# Substitutions in a nanobody against a Chryseobacterium DUF7674 protein

The target was a DUF7674 domain-containing protein from an unclassified Chryseobacterium. Its site was a largely helical surface near the C-terminus, together with the tail of the chain.

Target sequence: MNYSQAVREIETIFPDLQNRLKENHNPYTAIRVFTDQIKKMIRQDDQSLIRESLDKMSTIYSQGDAVLKNAIENTFIYSLDNCTAFCTEESRQLIFSCMSEDLQKSYTAQIYQHGI

Starting nanobody: QVQLVESGGGLVQAGGSLRLSCAASGILSGIDFLGWYRQAPGKERELVAGIIRFFTSPYYADSVKGRFTISRDNAKNTVYLQMNSLKPEDTAVYYCAAIKRSPGREHYWGQGTQVTVSS

Computed backbone of the complex, before any changes:
């Protein structure tokens, strides 16, 4: 999966993001825009599209090229960790249980690797 | 707070097995990670295995996958690391760790237990 394919995948959930996703033809910009939308839903406790959004992020991570994988690791995983710190236990359970196994593995390696 | 006490370390020949235990006590609510790190002389501390709250399965470092198994006894508030097919490269001080993901991100460590694998 390349940048253009990832943008199309995100647009299936959030078609109104298409112009922001395509800005500068930059995979990091696209992943940041998607991440910001997910963070907004988490902060507003809007569970309606959380499963679908995490499923899509997991798919892009699993099937994406090296640039997309790096963008998710350097943007989404760290942002998710920070914005879930204040969630209810129920919301944390929903969010973390919706992550795929390989996204969970990368989250663990990044967030817990150094024990700090 | 949280107190962690490791046990079960020792000297074993390559190919052998050891079982580490970590008994947790104190205020245990809010723990999102419970697991094991290790530090060999002159090396950085590394994550070995962990149980992350709400995740589908435990995490294992690639170097130990298939040889080590982490498990938890909730009634005893104890986490275990079963270490099979031990190699000299597994020689390290093993630390139990608990991490609360509250805004403070509090990290609790045991005293460490030495594991030495001879060839």
């Amino acid at each position: 999966m390349n940048y253009s394919q990832a943008v199309r995948e995100i647009e299936t959930i959030f078609p109104d993001l298409q112009n922001r996703l395509k800005e500068n033809h930059n995979p990091y910009t696209a992943i940041r825009v998607f991440t910001d939308q997910i963070k907004k839903m988490i902060r507003q406790d809007d569970q309606s599209l959380i499963r679908e959004s995490l499923d899509k992020m997991s798919t892009i991570y699993s099937q994406g090229d090296a640039v997309l994988k790096n963008a998710i690791e350097n943007t989404f995983i760290y942002s998710l960790d920070n914005c879930t710190a204040f969630c209810t236990e129920e919301s944390r359970q929903l969010i973390f249980s919706c992550m795929s196994e390989d996204l969970q593995k990368s989250y663990t390696a990044q967030i817990y690797q150094h024990g700090i | 707070q949280v107190q962690l006490v490791e046990s079960g370390g020792g000297l074993v020949q390559a190919g052998g097995s050891l079982r580490l235990s970590c008994a947790a006590s104190g205020i245990l609510s809010g723990i999102d990670f419970l697991g094991w790190y290790r530090q060999a002389p002159g090396k950085e501390r590394e994550l070995v295995a962990g149980i992350i709250r709400f995740f589908t399965s435990p995490y294992y470092a690639d170097s130990v996958k298939g040889r080590f198994t982490i498990s938890r006894d909730n009634a005893k508030n104890t986490v275990y690391l079963q270490m099979n097919s031990l190699k000299p490269e597994d020689t390290a001080v093993y630390y139990c760790a608990a991490i609360k993901r509250s805004p403070g991100r509090e990290h609790y460590w045991g005293q460490g237990t030495q594991v030495t694998v001879s060839s």

All structures and binding effects here came from computation, not measurement. Residues are numbered sequentially along each chain, not by an antibody scheme.

At the start, binder Phe33, Tyr37, Leu47, Ile52, Ile99 and Arg101 surrounded target Tyr112. In CDR2, Phe54 and Phe55 lay against target Phe96 and its neighbours, while CDR3 reached target Asp81 and the tail. Each design was made from the best one so far, called the parent, and compared with it.

Design 1. With Phe54Leu + Phe55His + Pro103Tyr in place, predicted binding fell sharply. In the parent, binder Phe54 had covered target Glu89, Arg92, Gln93 and Phe96, binder Phe55 had met target Phe96, Gln104 and Tyr107, and CDR3 Pro103 had rested on target Phe86. The variant could not be placed reliably, so no new contacts explained the loss.

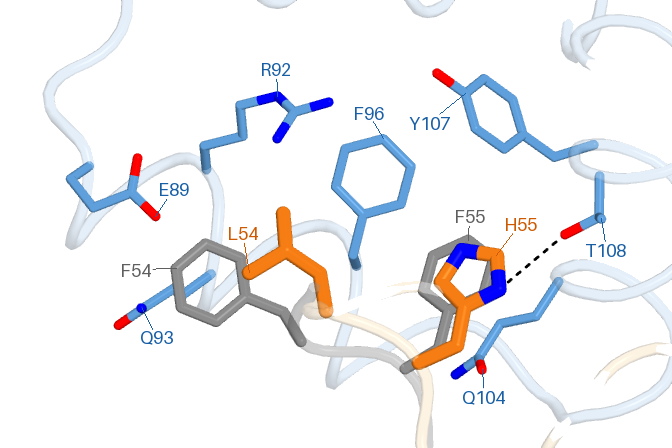
Phe54Leu + Phe55His near target Arg92, Phe96 and Tyr107, with old side chains gray, new ones orange and target residues blue. The close-ups each come from a single predicted structure, whose polar contacts are dashed; a bond that most other predictions lack is treated as absent in the text.

Design 2. Between the parent and the Thr56Ser + Ser57Asp variant, neither was clearly the better predicted binder. CDR2 Thr56 had hydrogen-bonded to target Gln104 through backbone and side chain, whereas serine only grazed it. Binder Asp57 brought a negative charge near target Glu101. Both changes looked unfavorable, so the contacts did not explain the tie. The parent was kept.

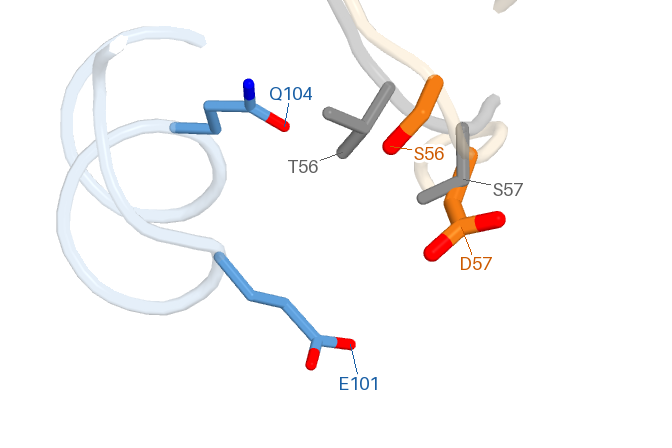
Thr56Ser + Ser57Asp beside target Glu101 and Gln104.

Design 3. The Phe33Gly + Thr56Arg mutant looked like a large step backward in the prediction. It removed the CDR1 ring that had leaned on target Tyr112 and put a long cation where threonine had bonded to target Gln104. No dependable pose emerged, and the two effects could not be separated.

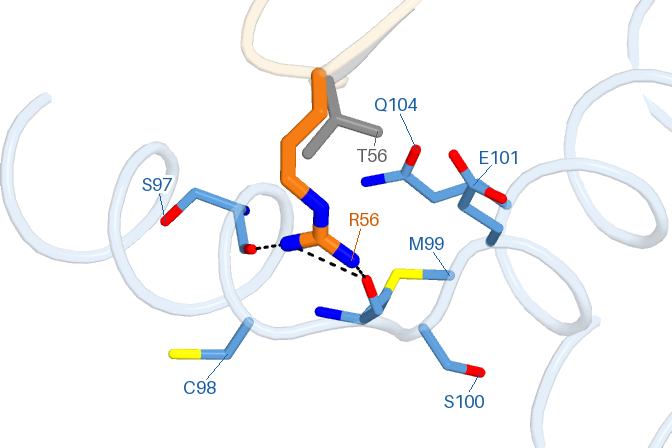
Thr56Arg with target Ser97, Met99, Glu101 and Gln104.

Design 4. For predicted binding, Asp32Arg + Ile52Phe + Pro103Leu was strongly detrimental. CDR1 Asp32 had formed a salt bridge with target Arg92, and arginine turned this into a probably repulsive pairing. Binder Phe52 reached target Phe96 and Tyr107, but binder Leu103 left target Phe86, and binder Thr56 lost a hydrogen bond to target Gln104.

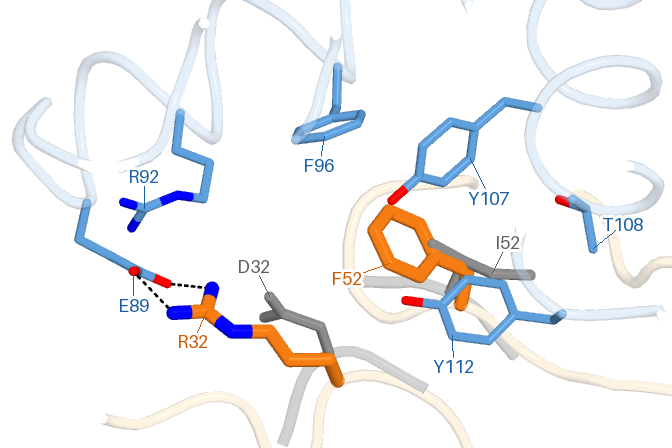
Asp32Arg + Ile52Phe among target Arg92, Phe96, Tyr107 and Tyr112.

Design 5. With Phe55Leu + His107Trp in place, computed binding dropped steeply. Binder Leu55 kept target Phe96 and Gln104 but no longer reached target Tyr107, perhaps leaving that hydrophobic patch underfilled. In CDR3, histidine's hydrogen bonds to the backbone of target Gly115 and Ile116 gave way to tryptophan lying against target Tyr112 and Gly115.

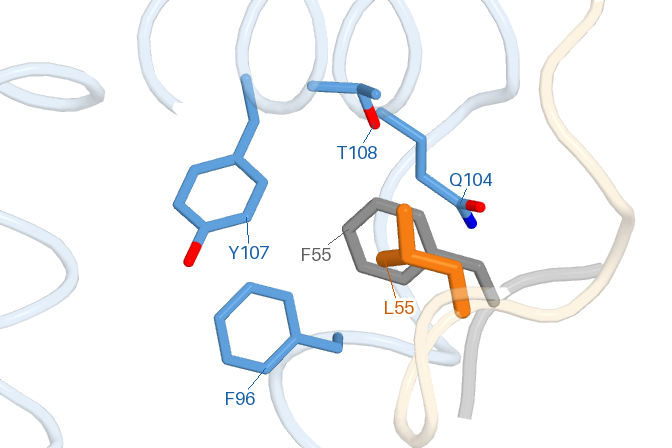
Phe55Leu with target Phe96, Gln104 and Tyr107.

Design 6. Of the parent and the Ile52Leu + Phe54Ser variant, the better predicted binder was the parent. Binder Leu52 added contact with target Tyr107, but binder Ser54 retained only target Phe96 from the ring's broad footprint. Binder Asp32 also exchanged its salt bridge with target Arg92 for a hydrogen bond to target Tyr112. The gains apparently did not cover the losses.

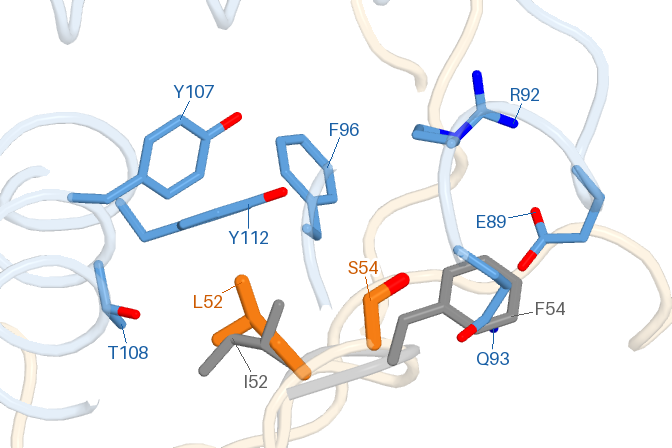
Ile52Leu + Phe54Ser near target Arg92, Phe96, Tyr107 and Tyr112.

Design 7. The Ile52Val + Arg53Pro mutant looked like an improvement in modelled binding. The smaller binder Val52 kept target Tyr112 and traded target Thr108 for Phe96. Binder Pro53 gave up a salt bridge with target Glu89 and only brushed Phe96, while binder Phe55 gained target Met99. Proline restricts the backbone and may have helped CDR2 settle on the hydrophobic surface, though neither substitution was tested alone. This design became the parent.

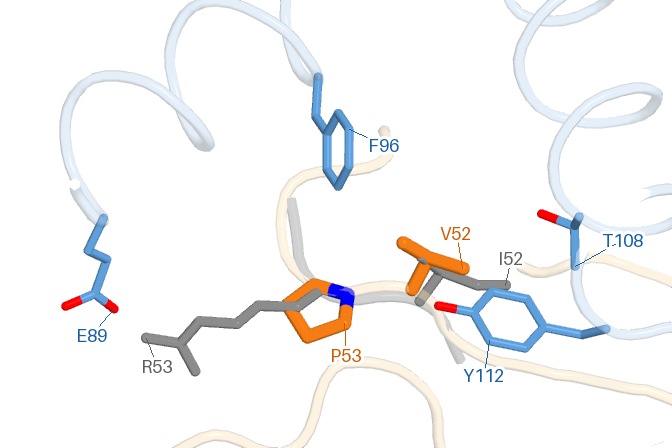
Ile52Val + Arg53Pro with target Glu89, Phe96, Thr108 and Tyr112.

Design 8. As far as predicted binding went, Pro53Ile + Ser57Arg was detrimental. Binder Arg57 made a salt bridge with target Glu101, which serine had scarcely touched. However, binder Ile53 found no lasting partner, binder Val52 lost target Phe96, and binder His107 lost its bond to target Ile116. The added charge pair was apparently not enough to compensate.

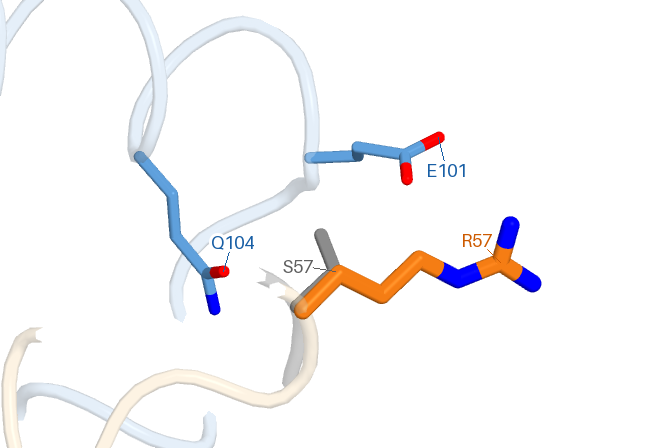
Ser57Arg beside target Glu101 and Gln104.

Design 9. With Pro53Gln + Arg105Asn in place, predicted binding stayed about level. Binder Gln53 gained a hydrogen bond to target Glu89. In CDR3, Asn105 lost arginine's salt bridge with target Asp81 and hydrogen bond to target Tyr112, and binder Val52 again left target Phe96. Binder Arg101 moved from target Arg92 onto Tyr112, possibly easing repulsion and offsetting the losses. The parent was kept.

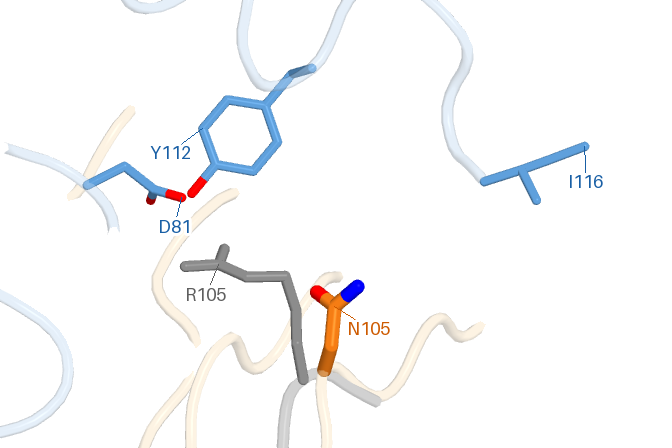
Arg105Asn with target Asp81, Tyr112 and Ile116.

Design 10. Of the parent and the Phe54Tyr + Phe55Leu + Thr56Arg variant, the parent was by far the better computed binder. Binder Tyr54 traded target Glu89 for Phe96, and binder Arg56 bonded to the backbone of target Ser97 and Met99. Binder Leu55, though, reached neither target Met99 nor Tyr107, and binder Val52 lost target Phe96. Poorer hydrophobic packing was a plausible cause.

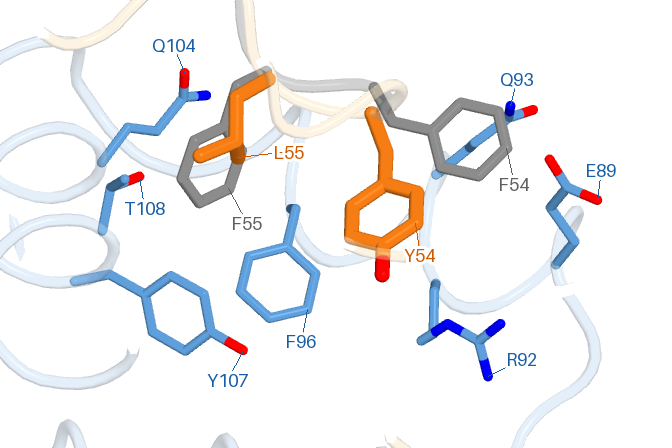
Phe54Tyr + Phe55Leu near target Arg92, Gln93, Phe96 and Tyr107.

Design 11. Honestly, the Phe54Gly + His107Tyr mutant looked like a wash in the prediction. Binder Gly54 gave up the ring's packing but made a backbone-to-backbone hydrogen bond with target Ser97, and binder Pro53 settled against target Gln93. Glycine may have let the loop approach more closely. Binder Tyr107 lay on target Gly115 and Ile116, keeping the bond to the latter. Neither substitution was carried forward from this design.

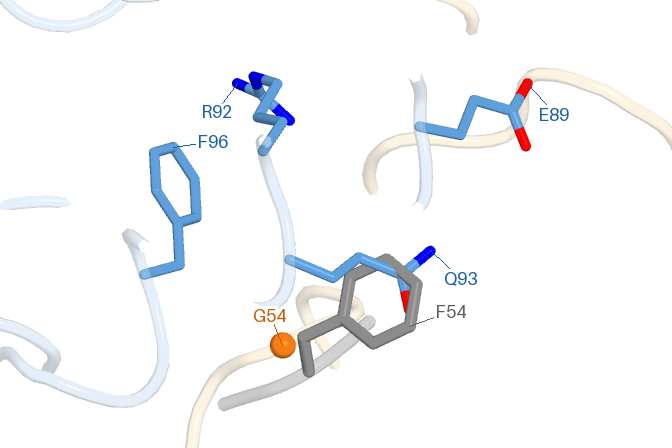
Phe54Gly with target Glu89, Arg92, Gln93 and Phe96.

Design 12. For computed binding, Phe33Trp + Phe54Asn was highly detrimental. Binder Trp33 kept target Tyr112 and added Thr108, while binder Asn54 held only target Gln93. Asparagine shed most of the ring's contacts without gaining glycine's backbone bond, which may have mattered, although the bulkier CDR1 residue could also have contributed.

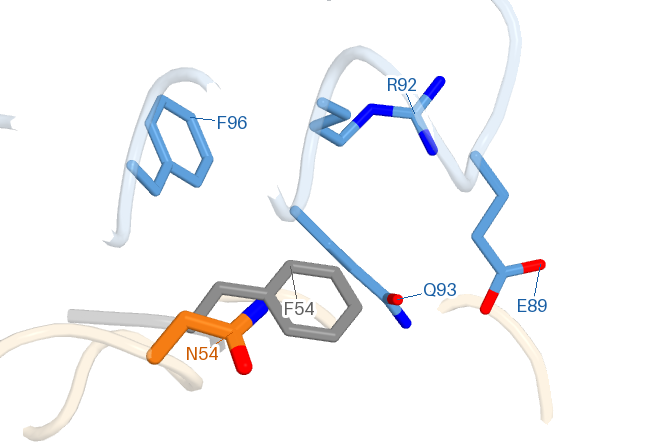
Phe54Asn beside target Glu89, Arg92, Gln93 and Phe96.

Design 13. With Pro53Ile + Phe55Asn + Thr56Gly in place, modelled binding fell a long way. Binder Asn55 merely skimmed target Gln104, where phenylalanine had also engaged Phe96, Met99 and Tyr107. Binder Ile53 and Gly56 made no stable contact. The nanobody shifted, and its framework Tyr37 lost the hydrogen bond to the backbone of target Tyr112, suggesting that this stretch of CDR2 helped position the whole binder.

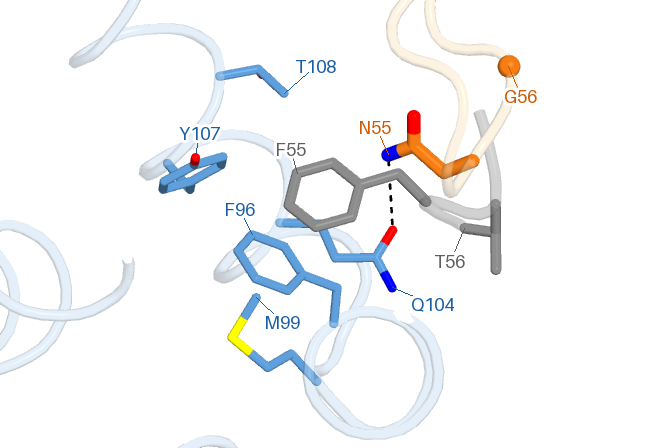
Phe55Asn + Thr56Gly with target Phe96, Met99, Gln104 and Tyr107.

Design 14. Between the parent and the Phe55His + Ser57Tyr + His107Val variant, the prediction heavily favored the parent. The more polar binder His55 bonded to target Gln104 but abandoned its hydrophobic neighbours, and binder Tyr57 lay on target Glu101 and Gln104. Binder Val107 lost hold of the target's tail, as did framework Trp109, and binder Arg105 lost its salt bridge with target Asp81. Both CDR2 and CDR3 seemed to have loosened.

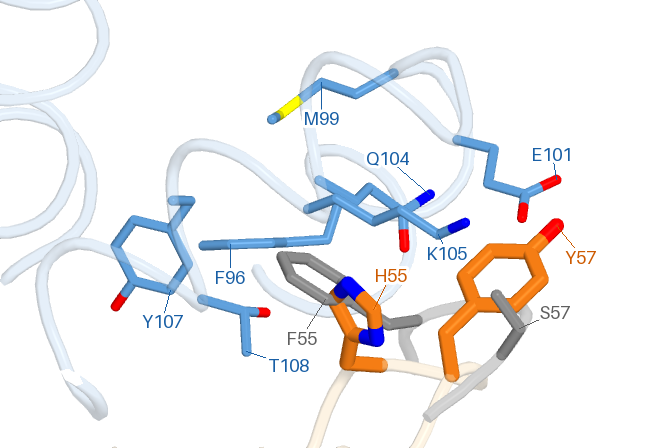
Phe55His + Ser57Tyr near target Phe96, Met99, Glu101 and Gln104.

Design 15. The Phe33Tyr + Ile99Thr + Arg101Ile mutant looked like a step backward in computed binding. Binder Tyr33 added a hydrogen bond to target Tyr107. In CDR3, Thr99 lost isoleucine's contact with target Tyr112, and Ile101 met target Asp81 and Ile111 instead of Ala85 and Arg92. The pose moved, and binder Val52 also left target Tyr112. New backbone bonds to that tyrosine apparently did not replace the lost packing.

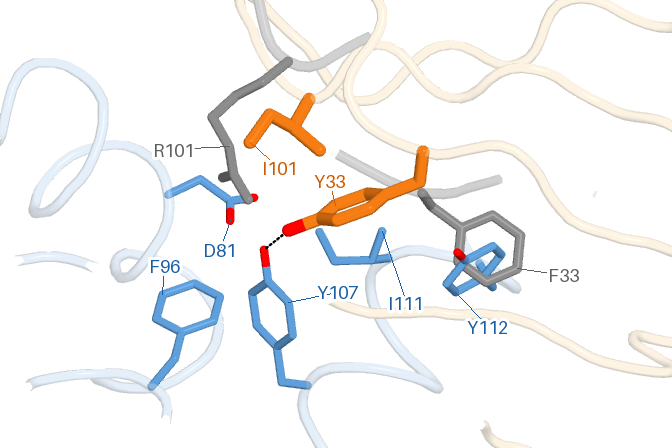
Phe33Tyr + Arg101Ile near target Asp81, Tyr107, Ile111 and Tyr112, with the old binder laid onto the new pose.

Design 16. As far as predicted binding went, Tyr59Leu + Arg105Asn was severely detrimental. CDR2 Leu59 touched target Lys105, Thr108 and Ala109, just as tyrosine had, while binder Asn105 again lacked a partner. Binder Leu47, Val52 and Phe54 lost target Tyr112, Phe96 and Arg92, respectively. Design 9 had tolerated Arg105Asn, which cast suspicion on Tyr59Leu, although Pro53Gln might have masked a cost there.

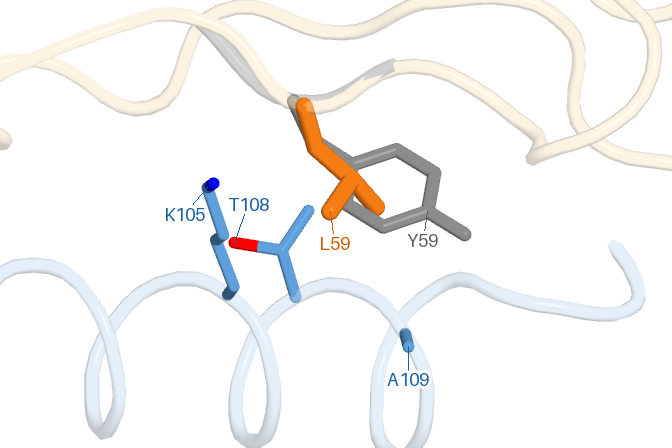
Tyr59Leu with target Lys105, Thr108 and Ala109.

Design 17. With Phe54Arg + Arg105Gln in place, predicted binding dropped far below the parent's. Binder Arg54 formed a salt bridge with target Glu89 and touched Phe96, but sat close to the positive target Arg92. Binder Gln105 lost target Asp81 and Tyr112 and hardly reached Ile116. Repulsion and the lost CDR3 contacts may have acted together.

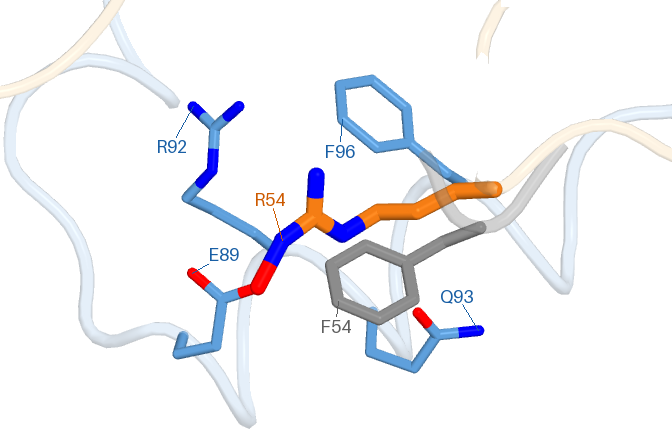
Phe54Arg among target Glu89, Arg92, Gln93 and Phe96.

Design 18. Of the parent and the Phe54Gly + Ile99Val + His107Trp variant, the better predicted binder was the variant. Binder Gly54 again bonded to the backbone of target Ser97, and binder Val99 kept target Tyr112. Binder Trp107 gave up histidine's hydrogen bonds but spanned target Tyr112, Gly115 and Ile116, and binder Arg105 also came to rest on target Tyr112. Comparison with design 11 pointed to Trp107, Val99 or both as the source of the gain. All three substitutions were kept.

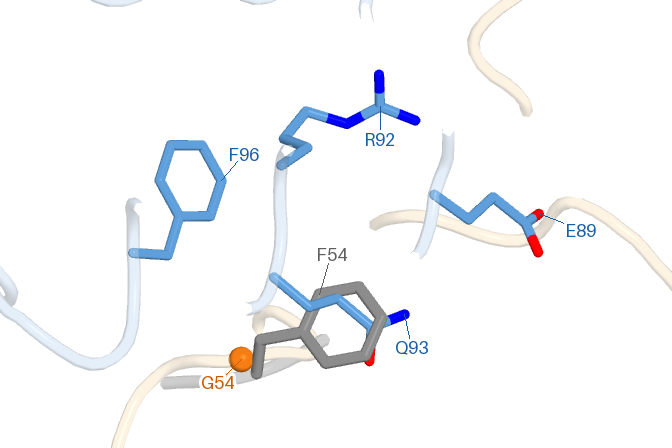
Phe54Gly near target Glu89, Arg92, Gln93 and Phe96.

The best design overall was design 18, which carried Ile52Val + Arg53Pro + Phe54Gly + Ile99Val + His107Trp and was predicted to bind far better than the start.

Final sequence: QVQLVESGGGLVQAGGSLRLSCAASGILSGIDFLGWYRQAPGKERELVAGIVPGFTSPYYADSVKGRFTISRDNAKNTVYLQMNSLKPEDTAVYYCAAVKRSPGREWYWGQGTQVTVSS

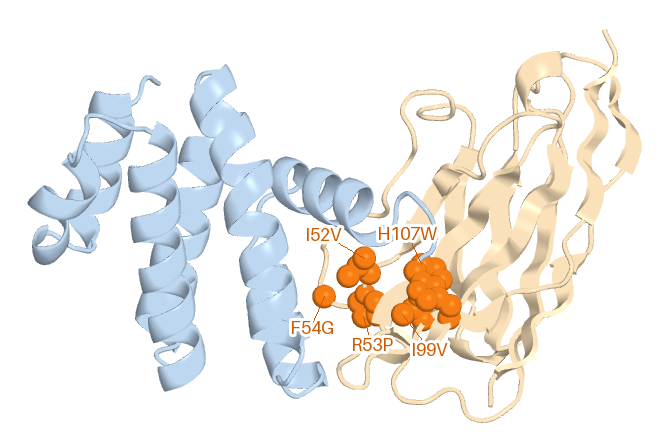
The whole final complex, with the target pale blue, the binder pale orange and side chains that differ from the start as orange spheres.

The predictions favored a binder that enclosed target Tyr112 in hydrophobic side chains: Phe33, Leu47, compact valines at 52 and 99, and a broad Trp107 extending over the target's tail. Binder Tyr37 secured the backbone of the same tyrosine. They also favored binder Phe55 against target Phe96, Met99, Gln104 and Tyr107. Every design that replaced this ring fared far worse, though always alongside other substitutions. Just before it, the preferred Pro53 and Gly54 suggested that loop shape and a backbone bond to target Ser97 could stand in for large side chains.

Around this core, the favored binder kept an acid at 32 facing target Arg92, threonine at 56 bonding to target Gln104, tyrosine at 59 along the target helix, and arginines at 101 and 105 facing target Asp81. The contacts at binder 56 and 105 were sometimes dispensable, and new salt bridges did not ensure a gain. With the caution that no substitution was made alone, the predictions argued against smaller or polar residues at binder 55, replacing binder Phe33 or Tyr59, removing the ring at binder 54 without gaining the backbone bond, and placing a positive charge at binder 32 or 54 beside target Arg92.